Editing a minibinder against a fission yeast N-terminal amidase

Our starting design was a minibinder of 64 residues that laid two strands and a helix against its target, the protein N-terminal amidase of Schizosaccharomyces pombe. Every complex here was modeled, and every binding outcome was a prediction from those models rather than a measurement.

The target sequence was: MKFGCVQFFPKLGKVNENIVHLRQLLDQHSEALQSVKLLVFPEMCLTGYNFKNSESIQPFLENVTSNHCPSIQFAQEVSEQYRCYTIIGFPEFQNSNGISTLYNSTALISPKKELLNVYHKHFLFETDKSWATEGKGFSFEPCIPELGPISMAICMDINPYDFKAPFEKFEYANFILRELEHQQMVSSNVSRPIICLSMAWLVSDDKVIDASLPDIKNLHYWTTRLSPLINSNTDAIVLVANRWGKENDLNFSGTSCIMELSQGRAILHGVLKAAENGIVVGELEK

The starting binder was: MEKISFEFPDGSILARLENDDLIIKVRGNDLYIYDRETGELKEYYTDLSESEAYEYAMKIFEEN

Predicted starting complex, target first:
């Protein structure tokens, strides 16, 4: 089965320009995207990430029940064009009982343009806290058609809660282990899960990142945060879609990659540079 | 065949970078470069920062 992770440099608040840029990038990779089954896009994909408050993000909020959802519509078009599932990060608002709630969200779209699920970022980063509400819990979908078990996670979700929880708690990885254990008890035929990370992850060192290389320190850190899965000999596919580039006071590390967790190891099947537009594609047994 | 992998043999991460010519191992601040065919240790570095160890490993890996 083929998987893809999208990496690019979105311009803050330039949704239509970012759509044009992404369509060009997808067209440039159209041959590699043939027979891709799941394509993962970064956190806050079409809007950029670095909004300072709820007022500044207000023009870019999407309601999935509305006729105007540019991120959902873009992902639906991509899913139809390439006959694949897509995952895309976007800023969401919901109205419930006269209360507006704002989320940093990802959406899972089917090849037939169906909105299958919306996930709300559970662990918020400092930038998110200025406008978003915490999601209720981590994501696990036990059976997506063709794909099997899927988890959608967003950036900070793999960190210790608020950077204050003990590092060895490994909240996300241990959540996935519990969900996989439960699934084994209720089903005799379980394929390996796909862990999908939509990210706006900062560079590991603000000094100088060699633009011609991946951010290896971040690869090391991401792998370490998943070490309970690796050490338990869990079979899994990990898809990391991270943006790159500078956005005001923040700088993002790209390094989008495809990992296979197998036989006590994390095997890298592809990785992008810290500073490039691209799509990493890999083929793994499901 | 080119391959990058990570494992935790004693609770600490070990990075392993393999190409047709070399096996490169990074652990903490230590970098080890082996000839893939013979298994002979060709070079090692122990005075690097963690960032320098990974950066240097990647440059050697991609150049060979």
């Amino acid at each position: 089965m083929k998987f893809g992770c999208v990496q690019f440099f979105p311009k803050l608040g330039k949704v239509n320009e970012n759509i044009v840029h992404l369509r060009q990038l997808l067209d440039q990779h159209s041959e590699a995207l043939q027979s891709v089954k799941l394509l993962v896009f970064p956190e806050m994909c079409l809007t950029g990430y670095n909004f300072k408050n709820s007022e500044s993000i207000q023009p870019f909020l999407e309601n999935v029940t509305s006729n105007h959802c540019p991120s959902i519509q873009f992902a639906q078009e991509v899913s139809e064009q390439y006959r694949c599932y897509t995952i895309i990060g976007f800023p969401e608002f919901q109205n419930s009982n006269g209360i507006s709630t704002l989320y940093n969200s990802t959406a899972l779209i089917s090849p037939k343009k169906e909105l299958l699920n919306v996930y709300h970022k559970h662990f918020l980063f400092e930038t998110d806290k200025s406008w978003a509400t915490e999601g209720k819990g981590f994501s696990f979908e036990p059976c997506i058609p063709e794909l099997g078990p899927i988890s959608m996670a967003i950036c900070m979700d793999i960190n210790p809660y608020d950077f204050k929880a003990p590092f060895e708690k490994f909240e996300y990885a241990n959540f996935i282990l519990r969900e996989l254990e439960h699934q084994q008890m209720v089903s005799s035929n379980v394929s390996r899960p796909i862990i999908c990370l939509s990210m706006a992850w900062l560079v590991s060192d603000d000094k100088v990142i060699d633009a011609s290389l991946p951010d290896i320190k971040n690869l090391h850190y991401w792998t370490t945060r998943l070490s309970p899965l690796i050490n338990s000999n869990t079979d899994a596919i990990v898809l990391v879609a991270n943006r790159w580039g500078k956005e005001n006071d923040l700088n993002f590390s790209g390094t989008s990659c495809i990992m296979e967790l197998s036989q006590g190891r994390a095997i890298l099947h592809g990785v992008l540079k810290a500073a490039e537009n691209g799509i990493v594609v890999g083929e793994l047994e499901k | 065949m080119e391959k990058i992998s990570f494992e935790f043999p004693d609770g600490s991460i070990l990075a392993r970078l393999e190409n047709d010519d070399l096996i490169i191992k990074v652990r903490g601040n230590d970098l080890y470069i082996y000839d893939r065919e013979t298994g002979e240790l060709k070079e090692y570095y122990t005075d690097l920062s963690e960032s320098e160890a990974y950066e240097y490993a990647m440059k050697i890996f991609e150049e060979n």

Let me show you how it sat, bearing in mind that residues numbered above 200 belong to the target and the rest to the binder. The binder's first strand paired with a target strand through backbone hydrogen bonds from I4 to L268 and from F6 to A266. K3 and S5 rested against I267, with K3 close to the similarly charged R265. F6 reached over to L219 and T223 on a target helix, and F8 lay across T223, T224, S227 and I230. From the second strand, I13 met H220 and T223. From the binder's helix, Y54 touched I216 and H220, M58 touched P214 and I216, and K59 touched L213.

A script chose the edits, applying each set to the best binder so far, which I'll call the working design.

The first variant combined F6N, E7Q and I13N, and was predicted to lower binding. F6 and I13 had supplied nonpolar surface around T223, while E7 only grazed G264 and R265. The variant could not be placed reliably on the target. Trading two hydrophobic side chains for small amides may have been costly, though no single edit could be blamed.

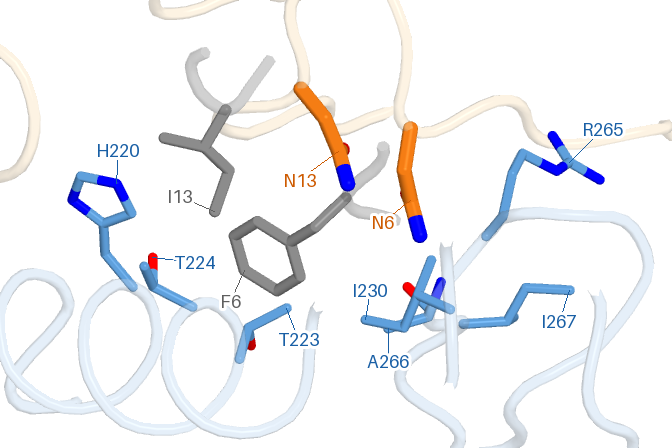
F6N and I13N are overlaid on the earlier pose near H220, T223 and A266, with old side chains in gray, new ones in orange and target residues in blue. These views use one predicted model apiece and draw its polar contacts as dashes; some don't hold up in repeat predictions, and the text doesn't count them.

Judged against the working design, I13Q conferred essentially no change in predicted binding. Glutamine kept the contact with H220 and exchanged T223 for T224, to which it hydrogen bonded. Elsewhere, gains included a hydrogen bond from S51 to D205, while F8 lost touch with T223. These shifts may have balanced out, and the edit was not kept.

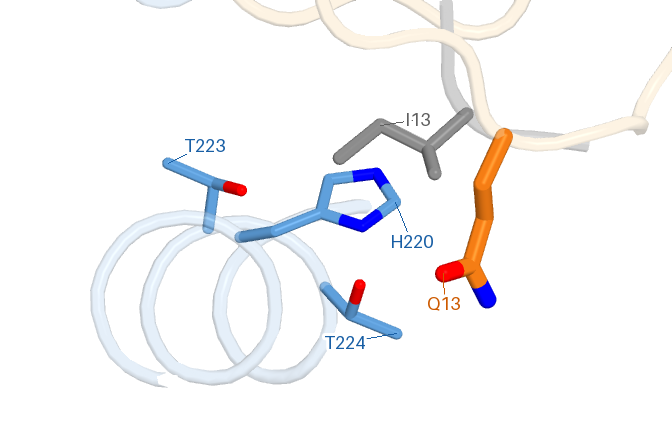
I13Q is shown with the target's H220, T223 and T224.

Introducing M1G into the binder decreased its computed affinity. M1 sat in a loop with no lasting contact to the target, yet the glycine version had no dependable placement. The contacts did not explain this result.

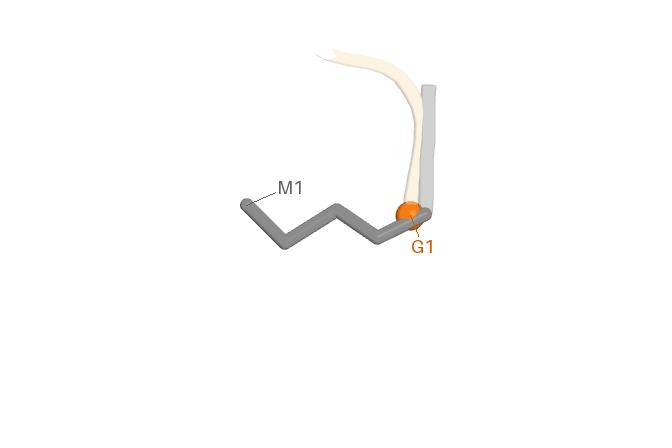
M1G is overlaid on the earlier pose, with no target residue near enough to draw.

The F8I variant showed reduced binding in the prediction. The ring had spanned the target helix from T223 to I230, and with isoleucine the binder's position became uncertain. Perhaps a side chain branched so near the backbone fitted that surface poorly.

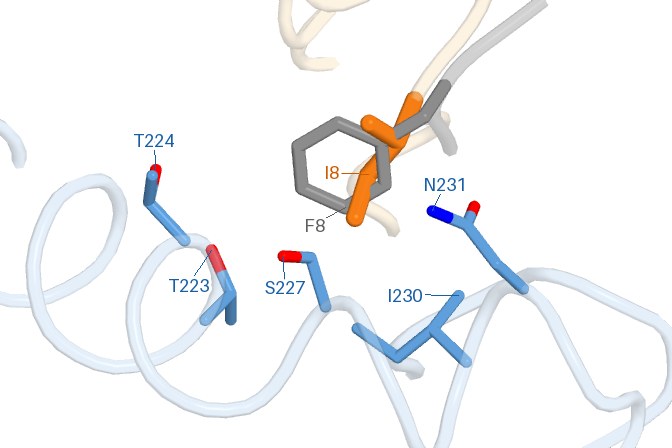
F8I appears beside the target's T223, T224, S227, I230 and N231.

There was reason to expect that K3R, F8Y and Y54T together made binding weaker. Arginine kept a positive charge near R265, tyrosine added a hydroxyl to the ring at position 8, and threonine removed the ring that had covered I216 and H220. With no trustworthy complex to inspect, I couldn't separate their effects.

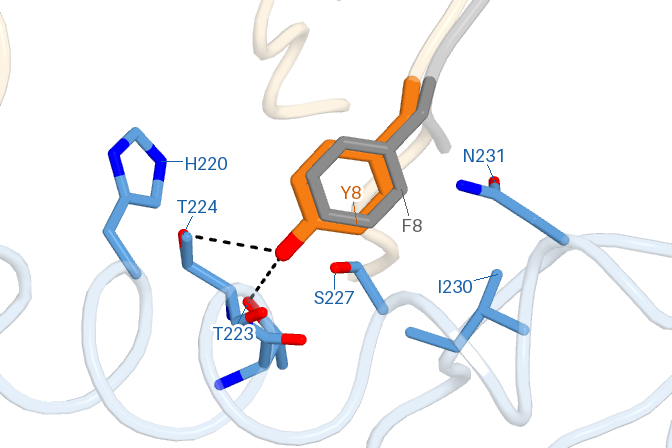
F8Y is drawn with target residues including H220, T223, S227 and I230.

Introducing F6S was predicted to lower binding, and it left the docking unresolved. Serine could in principle make the same backbone hydrogen bond to A266, but it could not replace a ring lying against L219 and T223. This single edit suggested that the side chain mattered here, beyond the strand pairing.

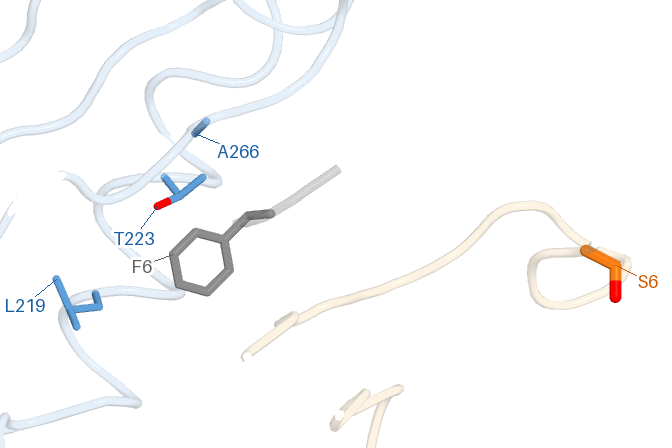
F6S is superimposed on the earlier pose beside the target's L219, T223 and A266.

Against the working design, F6H, I13H and M58W conferred diminished predicted binding. The histidines put polar rings where hydrophobic groups had met T223, and tryptophan added bulk where methionine had fitted against P214 and I216. No reliable arrangement emerged. The result agreed with the other losses of F6, although any of the three edits could have contributed.

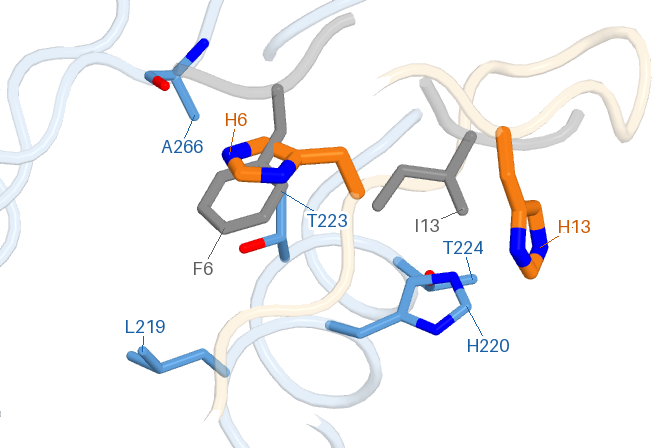
F6H and I13H are overlaid on the earlier pose with the target's L219, H220, T223, T224 and A266.

The F8N variant showed roughly unchanged binding in the model. Asparagine gave up the ring's contacts and hydrogen bonded to N231. The I13 backbone gained a hydrogen bond to H220 and S51 gained one to D205, while K3 slipped off I267. So the ring seemed dispensable when polar contacts could compensate. The starting binder remained the working design.

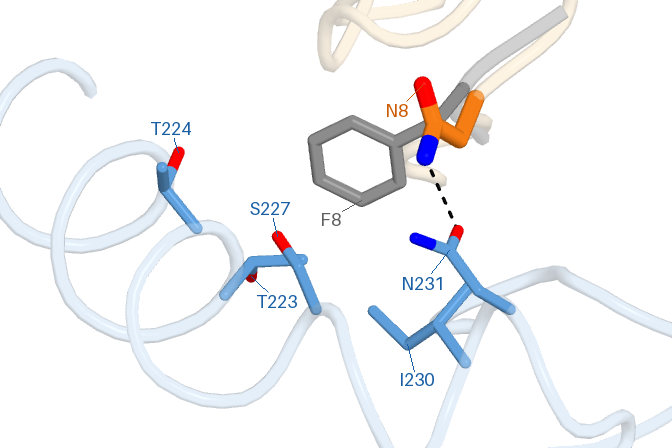
F8N is shown among the target's T223, T224, S227, I230 and N231.

The combination of K3R, I4L and D30T was expected to make binding weaker. The first two edits altered the paired strand where it met I267 and L268, whereas D30 had no steady partner on the target. The variant's placement was uncertain, so a disturbed fit along that strand was only a guess.

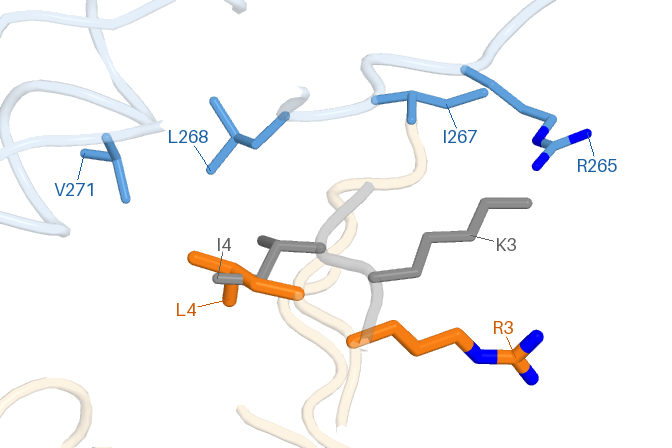
I4L and K3R appear with the target's R265, I267, L268 and V271.

Introducing E50K lowered predicted binding. E50 had only brushed K217 and H220, and the lysine version found no convincing position. Reversing the charge beside K217 plausibly turned a mild attraction into repulsion.

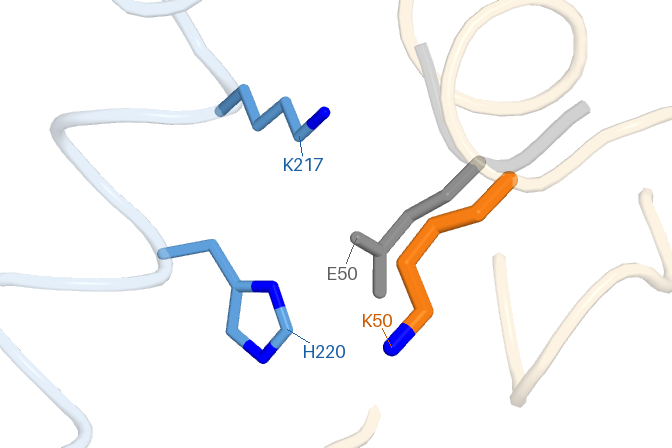
E50K is drawn beside the target's K217 and H220.

Judged against the working design, F8K, P9E and E55I conferred greatly improved predicted binding. K8 left the ring's old patch and lay against N231, and position 9 made no steady contact either way. Where E55 had skimmed L213, I55 settled against V208. S51 now rested on D205 and hydrogen bonded to it, while I13 lost T223 and gained a backbone hydrogen bond to H220.

A nonpolar partner for V208 is an appealing explanation, but no variant isolated it. Notice, too, that both of those hydrogen bonds had appeared with F8N without a predicted gain. All three edits were carried forward into the working design.

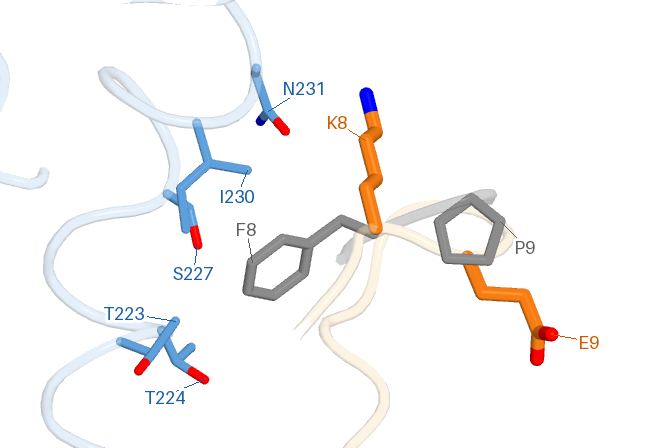
F8K and P9E are shown with the target's T223, T224, S227, I230 and N231.

Introducing I4L, N19S and I55K into that binder sharply decreased its computed affinity. L4 preserved the backbone bond and the contact with L268, and position 19 stayed out of the interface. K55, however, hardly reached V208, and F6 and S51 no longer fitted snugly against A266 and D205. I would suspect the lost hydrophobic contact at position 55, though I4L had also featured in an earlier setback.

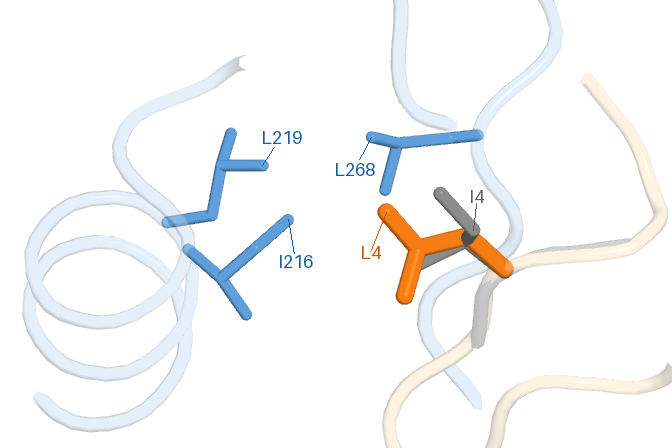
I4L appears beside the target's I216, L219 and L268.

The variant with I13N, A15Q and S51W showed greatly reduced predicted binding. I13 had lain against H220 and T224, A15 had sat at the edge of H220, and S51 had hydrogen bonded to D205 and K217. Tryptophan was probably too large for that small polar site, but the complex could not be modeled with confidence, and the other edits may have added to the loss.

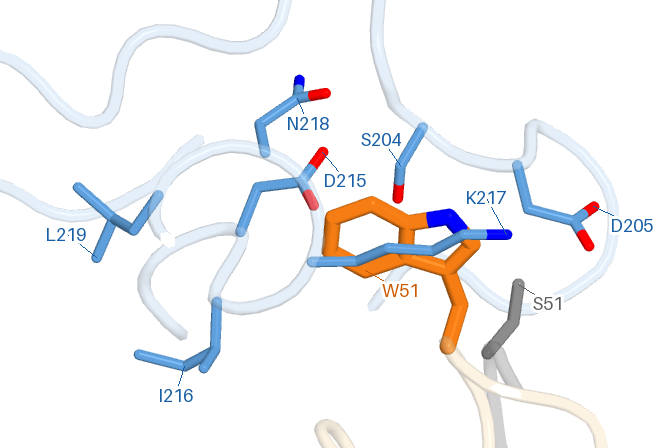
S51W is overlaid on the earlier pose near target residues including D205, I216 and K217.

There was reason to expect that K8M, I13E and A15I made binding much weaker. M8 lost hold of N231. E13 hydrogen bonded to H220 but gave up the isoleucine's packing, while I15 came to rest on H220. Farther away, S51 lost its bonds to both D205 and K217. The new contacts at H220 apparently failed to repay those losses.

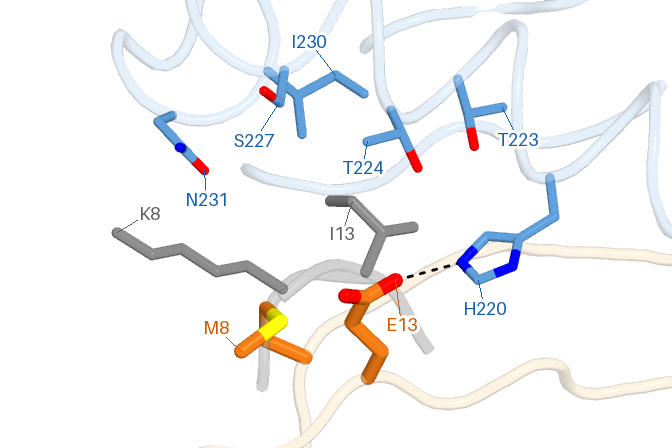
I13E and K8M are drawn with target residues including H220, T224 and N231.

Introducing I4M was predicted to lower binding. Methionine retained the interactions with L268 and also reached I216, and K8 gained a hydrogen bond to N231. But F6 lost its packing against A266, and S51 its bond to K217. The longer side chain may have nudged the interface out of its preferred fit, a reminder that an added contact can carry a cost elsewhere.

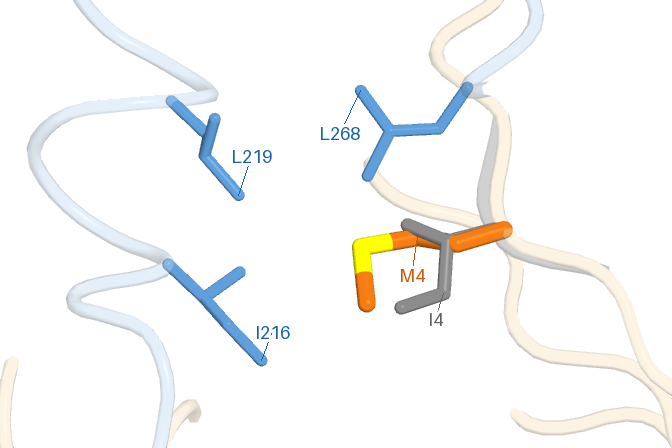
I4M is shown with the target's I216, L219 and L268.

Compared with the working design, K3E conferred improved predicted binding. Lysine had held a positive charge next to R265, whereas glutamate formed a salt bridge with it and still leaned on I267. I13 also picked up I230. Because this edit came alone, it could take the credit, most likely for turning repulsion into attraction. It was kept.

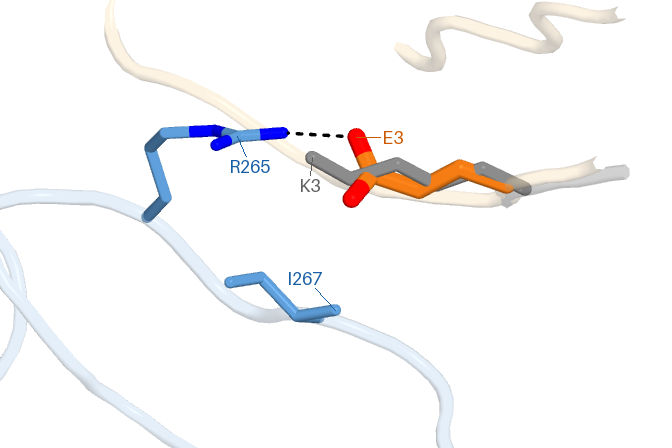
K3E appears beside the target's R265 and I267.

The best design overall thus carried K3E, F8K, P9E and E55I. It had a confidently modeled interface and was predicted to bind far better than the start.

Its sequence was: MEEISFEKEDGSILARLENDDLIIKVRGNDLYIYDRETGELKEYYTDLSESEAYIYAMKIFEEN

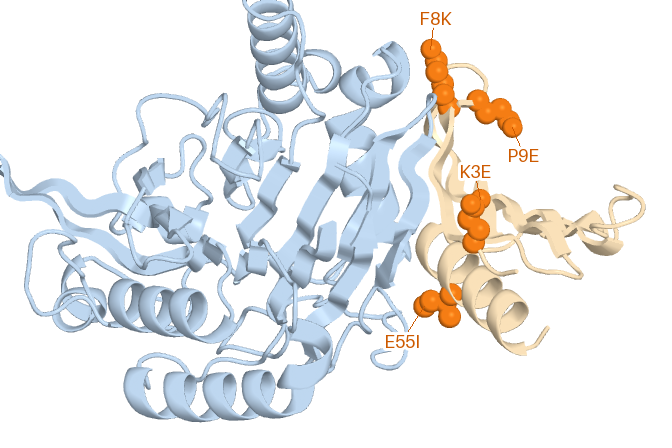
The whole final complex is shown with the target in pale blue, the binder in pale orange and the side chains from K3E, F8K, P9E and E55I as orange spheres.

So what did this target want? The predictions favored a binder strand paired with A266 and L268, carrying an acid at position 3 for R265, isoleucine at 4, and phenylalanine at 6 against L219 and T223. Position 8 accepted polar side chains that reached N231. Position 13 suited isoleucine against H220, though glutamine was tolerated in the starting binder.

Along the binder's helix, the favored design had a small hydrogen bonding residue, S51, by D205 and K217. Y54 and M58 covered the surface around I216, the nonpolar I55 met V208 and I209, and salt bridges joined E50 to K217 and K59 to D210. Of these positions, only 50 was tested alone.

The predictions argued against positive charge facing R265 or K217, a polar replacement for F6, and methionine at 4. More tentatively, since those edits came in groups, they also argued against bulk at 51 and charge at 55.